# Redesigning a two-helix grip on a 4Fe-4S ferredoxin

The target is a 4Fe-4S ferredoxin from a Thermoproteota archaeon; the binder is a 94-residue minibinder.

Target sequence: MELLSTNSGSKLLRERRELVIVGSCLIAEWPDLVNSICEETICLSACPERDHINVISLKLASILSRVKLEKITVLTVDGSPHCLQLHHALEEAMKVTGSGSEVRHMVIYKGKLFEIARKSVRYARYLYKINKLIENQEDSSSIMEPSSEP

Starting binder, the first reference: HERLLFEIEQQQQIIPMEVRQQKNAKAFAKKLGKKNPKGAKKLIEFMKEQKDPIMEDEEELISLVKKAGMSTSYYEREAERVEKLLKRLIKEAQ

Co-folded model of the target and the binder:
Amino acid sequence: MELLSTNSGSKLLRERRELVIVGSCLIAEWPDLVNSICEETICLSACPERDHINVISLKLASILSRVKLEKITVLTVDGSPHCLQLHHALEEAMKVTGSGSEVRHMVIYKGKLFEIARKSVRYARYLYKINKLIENQEDSSSIMEPSSEP
Amino acid sequence: HERLLFEIEQQQQIIPMEVRQQKNAKAFAKKLGKKNPKGAKKLIEFMKEQKDPIMEDEEELISLVKKAGMSTSYYEREAERVEKLLKRLIKEAQ
Repeated sequence: MELLSTNSGSKLLRERRELVIVGSCLIAEWPDLVNSICEETICLSACPERDHINVISLKLASILSRVKLEKITVLTVDGSPHCLQLHHALEEAMKVTGSGSEVRHMVIYKGKLFEIARKSVRYARYLYKINKLIENQEDSSSIMEPSSEP
Repeated sequence: HERLLFEIEQQQQIIPMEVRQQKNAKAFAKKLGKKNPKGAKKLIEFMKEQKDPIMEDEEELISLVKKAGMSTSYYEREAERVEKLLKRLIKEAQ
């Protein structure tokens, strides 16, 4: 089911506590992994290579404004700069709406699923590797977070 | 031809996002350097590893522009500017 063809106020979305946004290339490359995730939650696909990221971002903001979600996740392949746009689009939509939903970022890296801390998204497109570097720094020092600039 | 123009626009948006990420990484490395020099070194090495992939994104943009039959000179000058900026960010992080 595609994000941009889904009604933001639909009964499908209003009855859900969790939503997953899946990069379209991930569905093609890792269908079994995507299917297993989407058995328990609603998944909507998006493709920044096909559709303008501003339109995708506006749709995300529309959903966040009209539906009370507990959690929203973006799930992509790791290392694609276009898929990185989806991760940034979700962060921007959260800021614009002031939504209280929990945000998760996840990537497929070497066939496996990894969660990425929100703060890691702004440092590199290779999210798995940058997230590991940042995790290691926090484990050893507990120092303050850097300034955030989109 | 309209599709190529869309692809150029989308590719063109990638590079500022990646440059901003390198600026953020520089700032974080400098903060770590005061309290965690080993961590800062690892982050600087990661920044160095990102330069070539970012320049490949620039090469892809130039390739799309060429495919569309457009002059590449502006995009080539911007790629040179970005490469110099990336090298400077890495140096400043050290």

Every structure and every effect on binding below is a structure prediction model's presumably reasonable guess, not a measurement.

## E18Y + N36Q

Problem: Binder residue E18 sits in helix 1 and N36 in the loop after it. Does E18Y + N36Q leave binding intact?

Solution: No, it is predicted to impair binding badly. In the reference, E18 forms a salt bridge with the target's R125, and N36 hydrogen-bonds to the target's Q137. With both changes made, the model no longer places the binder with confidence, so there are no new contacts to compare. Tyrosine has no negative charge to offer R125, which probably hurts, but the two changes come together and the blame cannot be divided. The reference keeps E18 and N36.

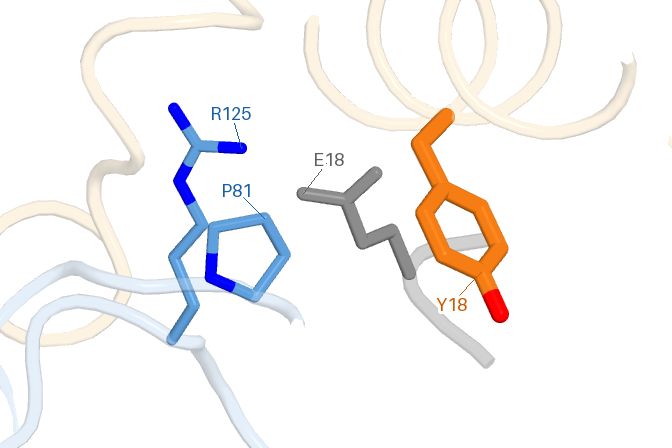
E18Y laid onto the earlier design's pose, near the target's P81 and R125; the old side chain is gray, the new one orange and the target's residues blue. Here and below, any dashes link polar atoms that lie close in one sampled model; the description keeps to bonds found in a majority of the models.

## I14M

Problem: I14 lies in helix 1 of the binder. Does I14M, which trades one nonpolar side chain for another, weaken binding?

Solution: Yes, it does, according to the prediction. I14 packs against the target's P81 and H82, and M14 packs against the same two residues, so the list of contacts does not explain the loss. Methionine is longer and more flexible than isoleucine, and holding it still in this spot may carry a cost. That is an inference, not something the contacts show. The reference keeps I14.

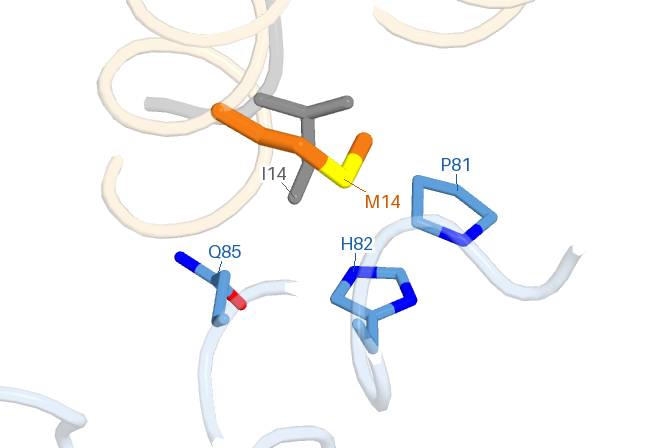
I14M beside the target's P81, H82 and Q85.

## Q50I + E60Y

Problem: Both residues are in helix 2 of the binder. Will the target be bound less tightly after Q50I + E60Y?

Solution: No, more tightly, by the model's estimate. Q50 rests against the ring of the target's Y126, and I50 stays against that same ring. A nonpolar side chain probably suits an aromatic neighbor better than a polar amide does. Residue 60 has no steady contact with the target either before or after the change, so its part in the gain is unknown.

Helix 1 also shifts its contacts. F6 now reaches the target's E49, E7 hydrogen-bonds to H82 and Q10 to Q85, while the hydrogen bond from E9 to H52 disappears. Both changes are carried forward, and the reference now has I50 and Y60.

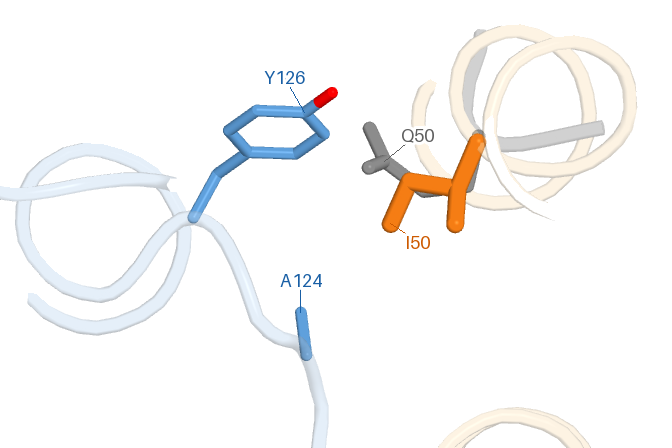
Q50I beside the target's A124 and Y126.

## R3L + K31V

Problem: R3 is near the start of the binder's helix 1 and K31 near its end. Could R3L + K31V give the binder a tighter hold on the target?

Solution: No, a much looser hold is predicted. In the reference, R3 hydrogen-bonds to the target's backbone at R50, while K31 only grazes M144, E145 and P146. For the double variant the model finds no pose it can trust. Leucine cannot make the hydrogen bond that R3 makes, a likely part of the damage, but nothing here separates that loss from the effect of K31V. R3 and K31 both stay.

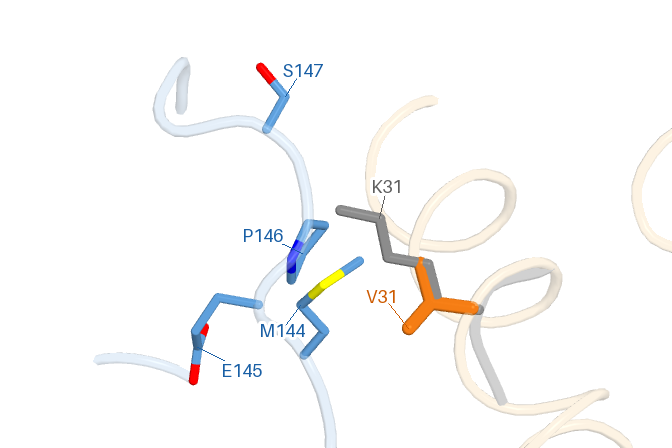
K31V laid onto the earlier design's pose, near the target's M144, E145, P146 and S147.

## P53K

Problem: P53 is in helix 2 of the binder. Assess whether P53K damages binding to the target.

Solution: It doesn't; predicted binding is stable. P53 packs against the target's Y126, and so does K53, perhaps through the long carbon chain that lysine carries beneath its charge. Elsewhere, the binder's K42 regains its packing against the target's L133. Neither contact turns into a predicted advantage, so the change is not adopted and the reference keeps P53.

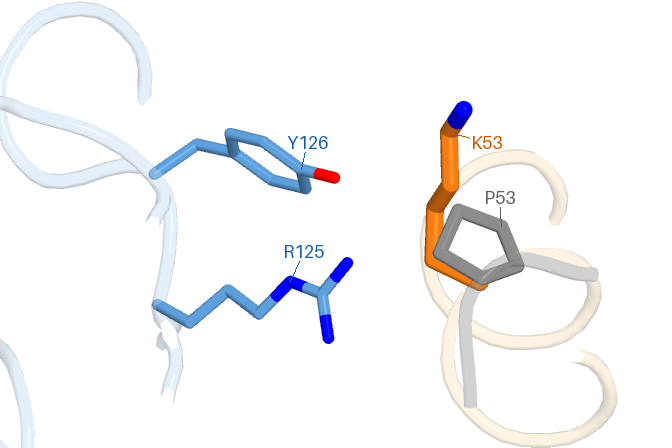
P53K beside the target's R125 and Y126.

## F6Y + A27L

Problem: F6 and A27 are both in helix 1 of the binder. Does F6Y + A27L leave binding intact?

Solution: No, it is expected to impair binding. F6 packs against four target residues, E49, R50, D51 and H52. Y6 gains hydrogen bonds to the target's backbone at P48, D51 and H52, but packs only against H52. Meanwhile L27 finds a contact that A27 lacks, against the target's P146. So there are new contacts and still a worse result. One reading is that the hydrogen bonds do not repay the lost packing at residue 6, though A27L could also contribute. The reference keeps F6 and A27.

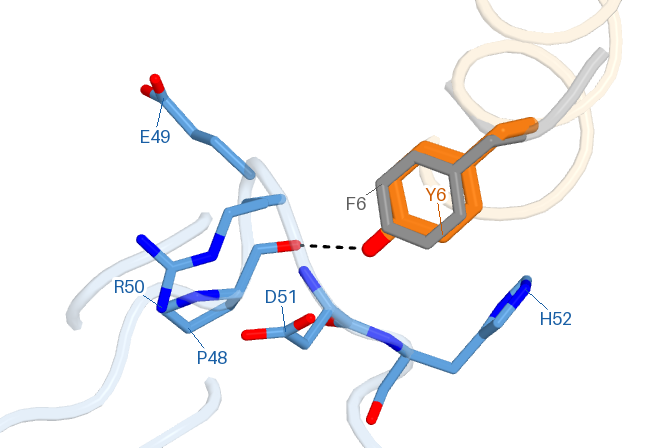
F6Y beside the target's P48, E49, R50, D51 and H52.

## E9K

Problem: E9 is in helix 1 of the binder. Does E9K, which reverses the charge, weaken binding?

Solution: No, binding looks unaffected in the prediction. E9 makes only a slight contact with the target's H52, and K9 has no steady contact at all. Nearby, the binder's Q13 picks up a hydrogen bond to the target's N54. With so little resting on residue 9, even a reversed charge has little to disturb, which probably explains the flat result. The reference keeps E9.

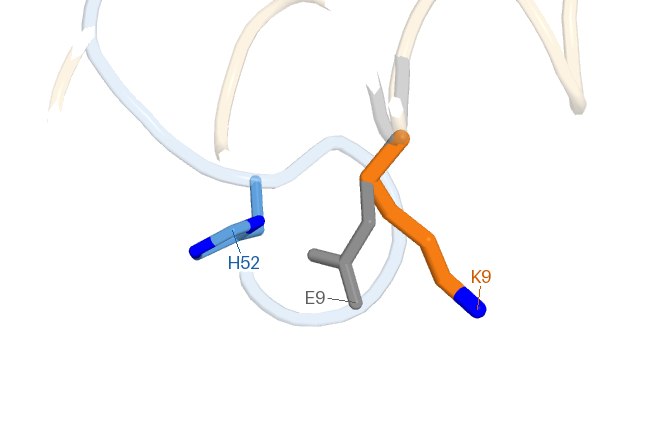
E9K beside the target's H52.

## E9R + D57E

Problem: This step joins a change at E9 in helix 1 with one at D57 in helix 2. Will the target be bound less tightly after E9R + D57E?

Solution: No, about equally tightly, as far as the model can tell. R9, like K9, has no steady contact with the target. D57 forms a salt bridge with the target's R125, and E57 keeps it while also touching P81. Glutamate carries the same charge on a slightly longer side chain, so it plausibly does the same job.

Two other binder residues make new contacts: E18 packs against R125, and N24 packs against and hydrogen-bonds to the side chain of R122. None of this adds up to a predicted gain, and the reference keeps E9 and D57.

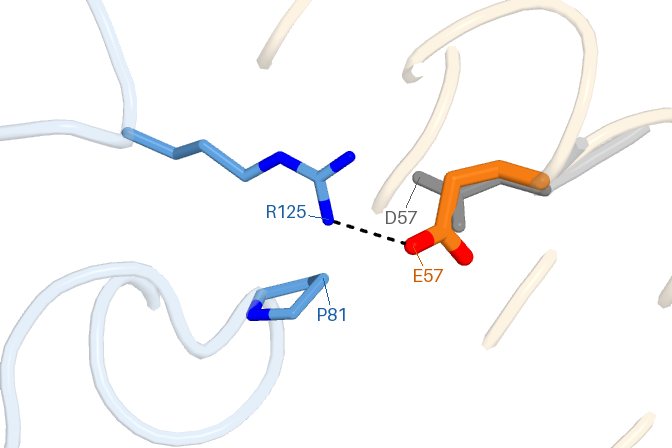
D57E beside the target's P81 and R125.

## F46Y

Problem: F46 is in helix 2 of the binder. Could F46Y, which adds a single hydroxyl group, give the binder a tighter hold on the target?

Solution: No, the predicted hold is far looser. F46 packs against the target's A124, K129, I130 and L133. Y46 keeps all four, adds packing against Y126 and hydrogen-bonds to that residue's backbone. On contacts alone it looks richer, although the binder's P53 loses its own contact with Y126. The added hydroxyl may be costly to bury beside nonpolar I130 and L133, but the contacts do not prove it. The reference keeps F46.

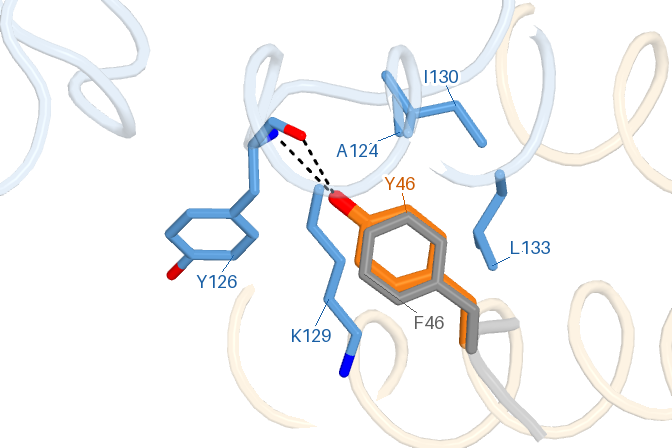
F46Y beside the target's A124, Y126, K129, I130 and L133.

## P53L

Problem: Helix 2 of the binder is changed again at P53, this time to a nonpolar residue. Assess whether P53L damages binding to the target.

Solution: It does; binding suffers in the prediction. L53 still packs against the target's Y126, just as P53 does and as K53 does in the earlier step. Since the contact survives in all three, it cannot explain why leucine does worse, and the cause stays open. What the comparison does show is that touching Y126 is not enough to make a residue suitable here. The reference keeps P53.

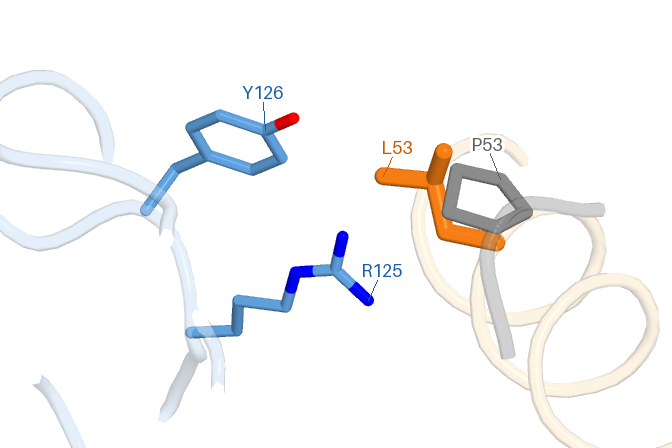
P53L beside the target's R125 and Y126.

## F6D

Problem: F6 in helix 1 of the binder is replaced by a short, charged side chain. Does F6D leave binding intact?

Solution: No, the model expects it to impair binding. F6 packs against the target's E49, R50, D51 and H52, and D6 has no steady contact with any of them. Aspartate is small and lacks a ring, so it probably cannot fill the space that phenylalanine covers. Its negative charge also sits in a region that includes the target's own acidic E49 and D51. The reference keeps F6.

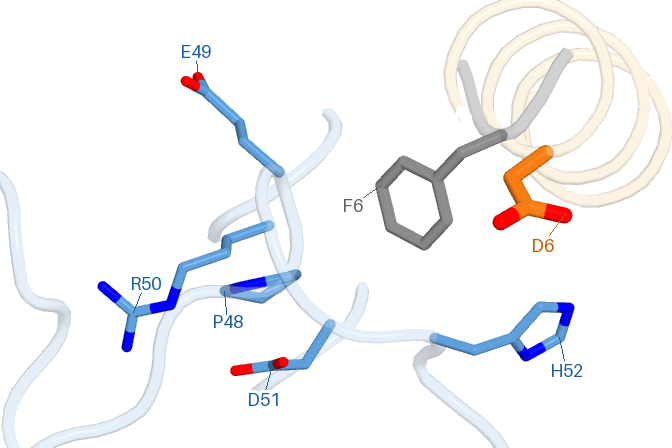
F6D beside the target's P48, E49, R50, D51 and H52.

## Q21F + P53V

Problem: Q21 is midway along the binder's helix 1, and P53 is in helix 2. Does Q21F + P53V weaken binding?

Solution: Yes, it does, and by a wide margin in the prediction. Q21 is a busy residue: it hydrogen-bonds to the target's H88 and to the backbone of V121, A124 and R125, and packs against R122, Y123 and A124. P53 packs against Y126. With both replaced, no reliable complex emerges, so there is no new interface to read. Phenylalanine is bulkier than glutamine and may not fit, but P53V could be equally to blame. Both original residues stay.

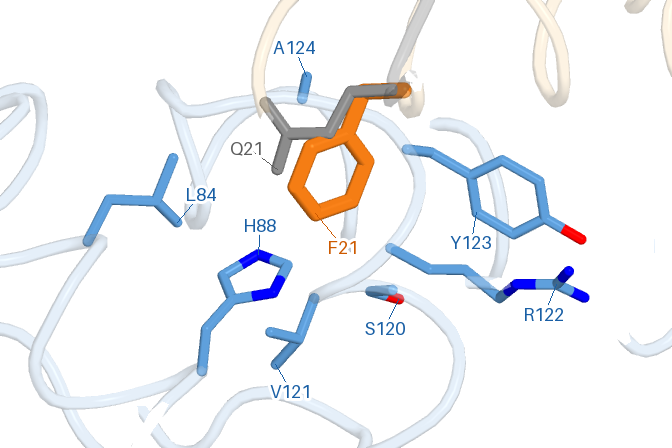
Q21F laid onto the earlier design's pose, near the target's L84, H88, S120, V121, R122, Y123 and A124.

## Q21E

Problem: Here Q21 in helix 1 of the binder changes alone, to a side chain of nearly the same shape but with a negative charge. Will the target be bound less tightly after Q21E?

Solution: Yes, less tightly, the model predicts. E21 keeps the hydrogen bond to the target's H88 and the one to the backbone of R125, but loses those to the backbone of V121 and A124. Its packing widens to take in L84 and H88 as well as R122, Y123 and A124. The binder's E7 also loses its hydrogen bond to H82. A charge is costly to bury near nonpolar neighbors such as L84 and A124, which may outweigh the wider packing. The reference keeps Q21.

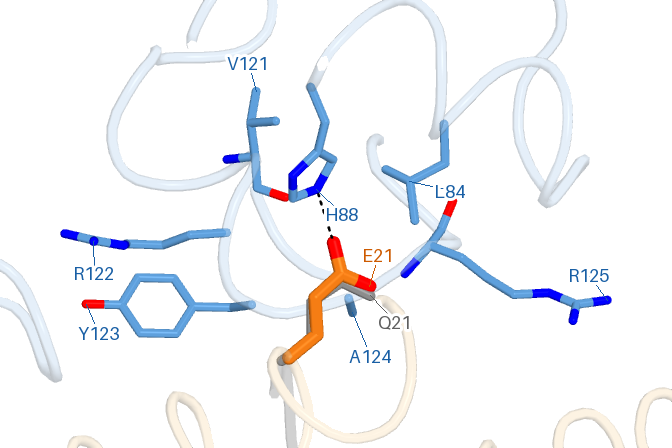
Q21E beside the target's L84, H88, V121, R122, Y123, A124 and R125.

## F28V

Problem: F28 lies in the second half of the binder's helix 1. Could F28V, a smaller nonpolar side chain, give the binder a tighter hold on the target?

Solution: No, a far looser hold is predicted. F28 packs against the target's Y123 and I134. Once valine takes its place, the model cannot settle on how the two proteins meet. Valine is still nonpolar, so the likely problem is size: it has no ring and covers much less surface. As the only change in this step, F28V accounts for the whole predicted loss. The reference keeps F28.

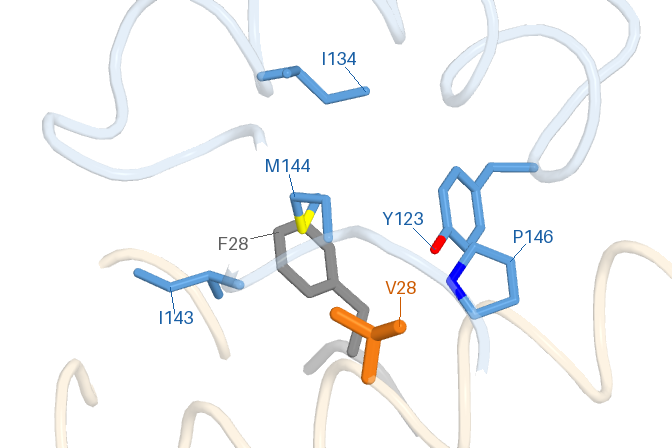
F28V beside the target's Y123, I134, I143, M144 and P146.

## F46K + P53A

Problem: Both changes fall in helix 2 of the binder. Assess whether F46K + P53A damages binding to the target.

Solution: It does; binding is predicted to suffer severely. F46 packs against the target's A124, K129, I130 and L133, and P53 against Y126. The double variant yields no dependable arrangement to compare with these. Lysine would bring a positive charge close to the target's own K129, and that repulsion is a plausible cause. Still, P53A is present too, and its share is unknown. The reference keeps F46 and P53.

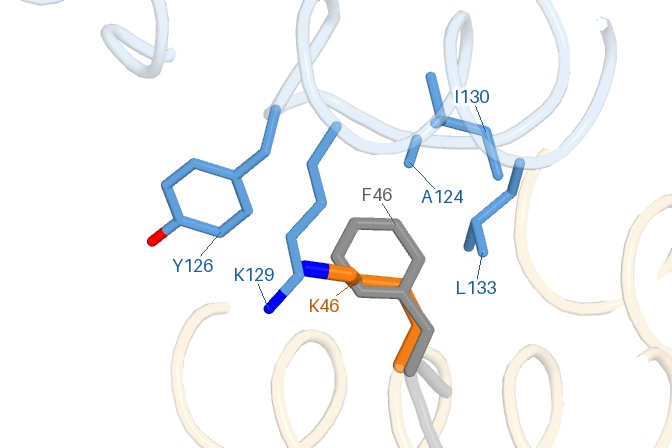
F46K laid onto the earlier design's pose, near the target's A124, Y126, K129, I130 and L133.

## Q21L

Problem: Q21 in helix 1 of the binder now gives up its polar group for a nonpolar side chain of similar size. Does Q21L leave binding intact?

Solution: Yes, and the prediction is that it improves it. L21 gives up every hydrogen bond Q21 makes, to H88 and to the backbone of V121, A124 and R125. It keeps the packing against the target's R122, Y123 and A124 and adds L84. The binder's M17 also gains contact with P81, while the hydrogen bonds from E7 to H82 and from Q10 to Q85 are lost.

Nonpolar packing seems to be worth more here than the hydrogen bonds, which fits the poorer showing of charged E21. The change is carried forward, so the reference now has L21, I50 and Y60.

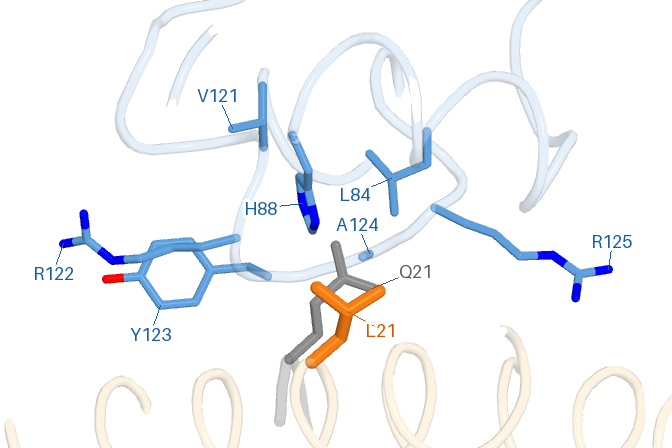
Q21L beside the target's L84, H88, V121, R122, Y123, A124 and R125.

## P53L with L21 in place

Problem: The change at P53 in helix 2 is tried once more, now on the reference that carries L21. Does P53L weaken binding?

Solution: Yes, it does, and the predicted loss is large. P53 packs against the target's Y126, but for this variant the model offers no trustworthy pose, so the fate of that contact is unknown. Leucine at this position is therefore unfavorable on both references tried. The contacts give no reason for it, nor for the heavier loss this time. The reference keeps P53.

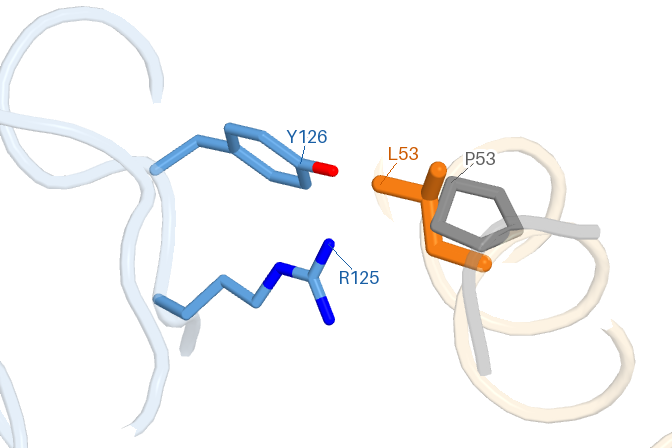
P53L laid onto the earlier design's pose, near the target's R125 and Y126.

## The best design

The best design overall is the reference with Q50I, E60Y and Q21L, and its binding is predicted to be far stronger than that of the starting binder.

Final binder sequence: HERLLFEIEQQQQIIPMEVRLQKNAKAFAKKLGKKNPKGAKKLIEFMKEIKDPIMEDEEYLISLVKKAGMSTSYYEREAERVEKLLKRLIKEAQ

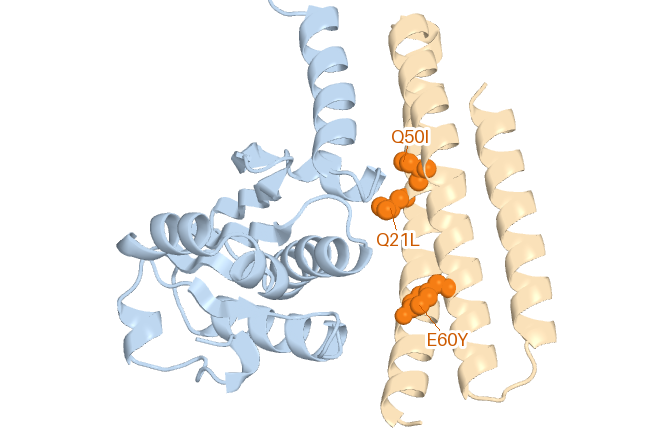
The whole final complex, with the target in pale blue, the binder in pale orange and the side chains that differ from the start shown as orange spheres.

## What this target wants from a binder

The predictions favor two helices that press nonpolar side chains against the target and place charges only at the edges where a partner waits. In helix 1, position 6 calls for phenylalanine against R50, D51 and H52; aspartate does worse there, and so does tyrosine, though it was tested alongside A27L. Position 14 prefers isoleucine to methionine against P81 and H82. Position 21 favors leucine over glutamine and glutamate, beside L84, R122, Y123 and A124. Position 28 needs the bulk of phenylalanine against Y123 and I134.

In helix 2, position 46 wants phenylalanine against K129, I130 and L133, without even an added hydroxyl. Isoleucine at position 50 suits Y126, though its gain arrived together with E60Y. Position 53 is best left as proline: lysine is tolerated, leucine is not, and valine and alanine were tried only in pairs that failed.

Acidic side chains at 18 and 57 pair with the target's R125, and at 57 glutamate appears to serve as well as aspartate. E18, R3 and N36 are sensibly kept, but each was changed only alongside another residue, so their individual worth is unproven. Position 9 carries little weight and leaves room for other needs.

Above all, the predictions advise against burying charge or polarity among nonpolar neighbors, shrinking the large aromatic residues, or judging a change by its number of contacts.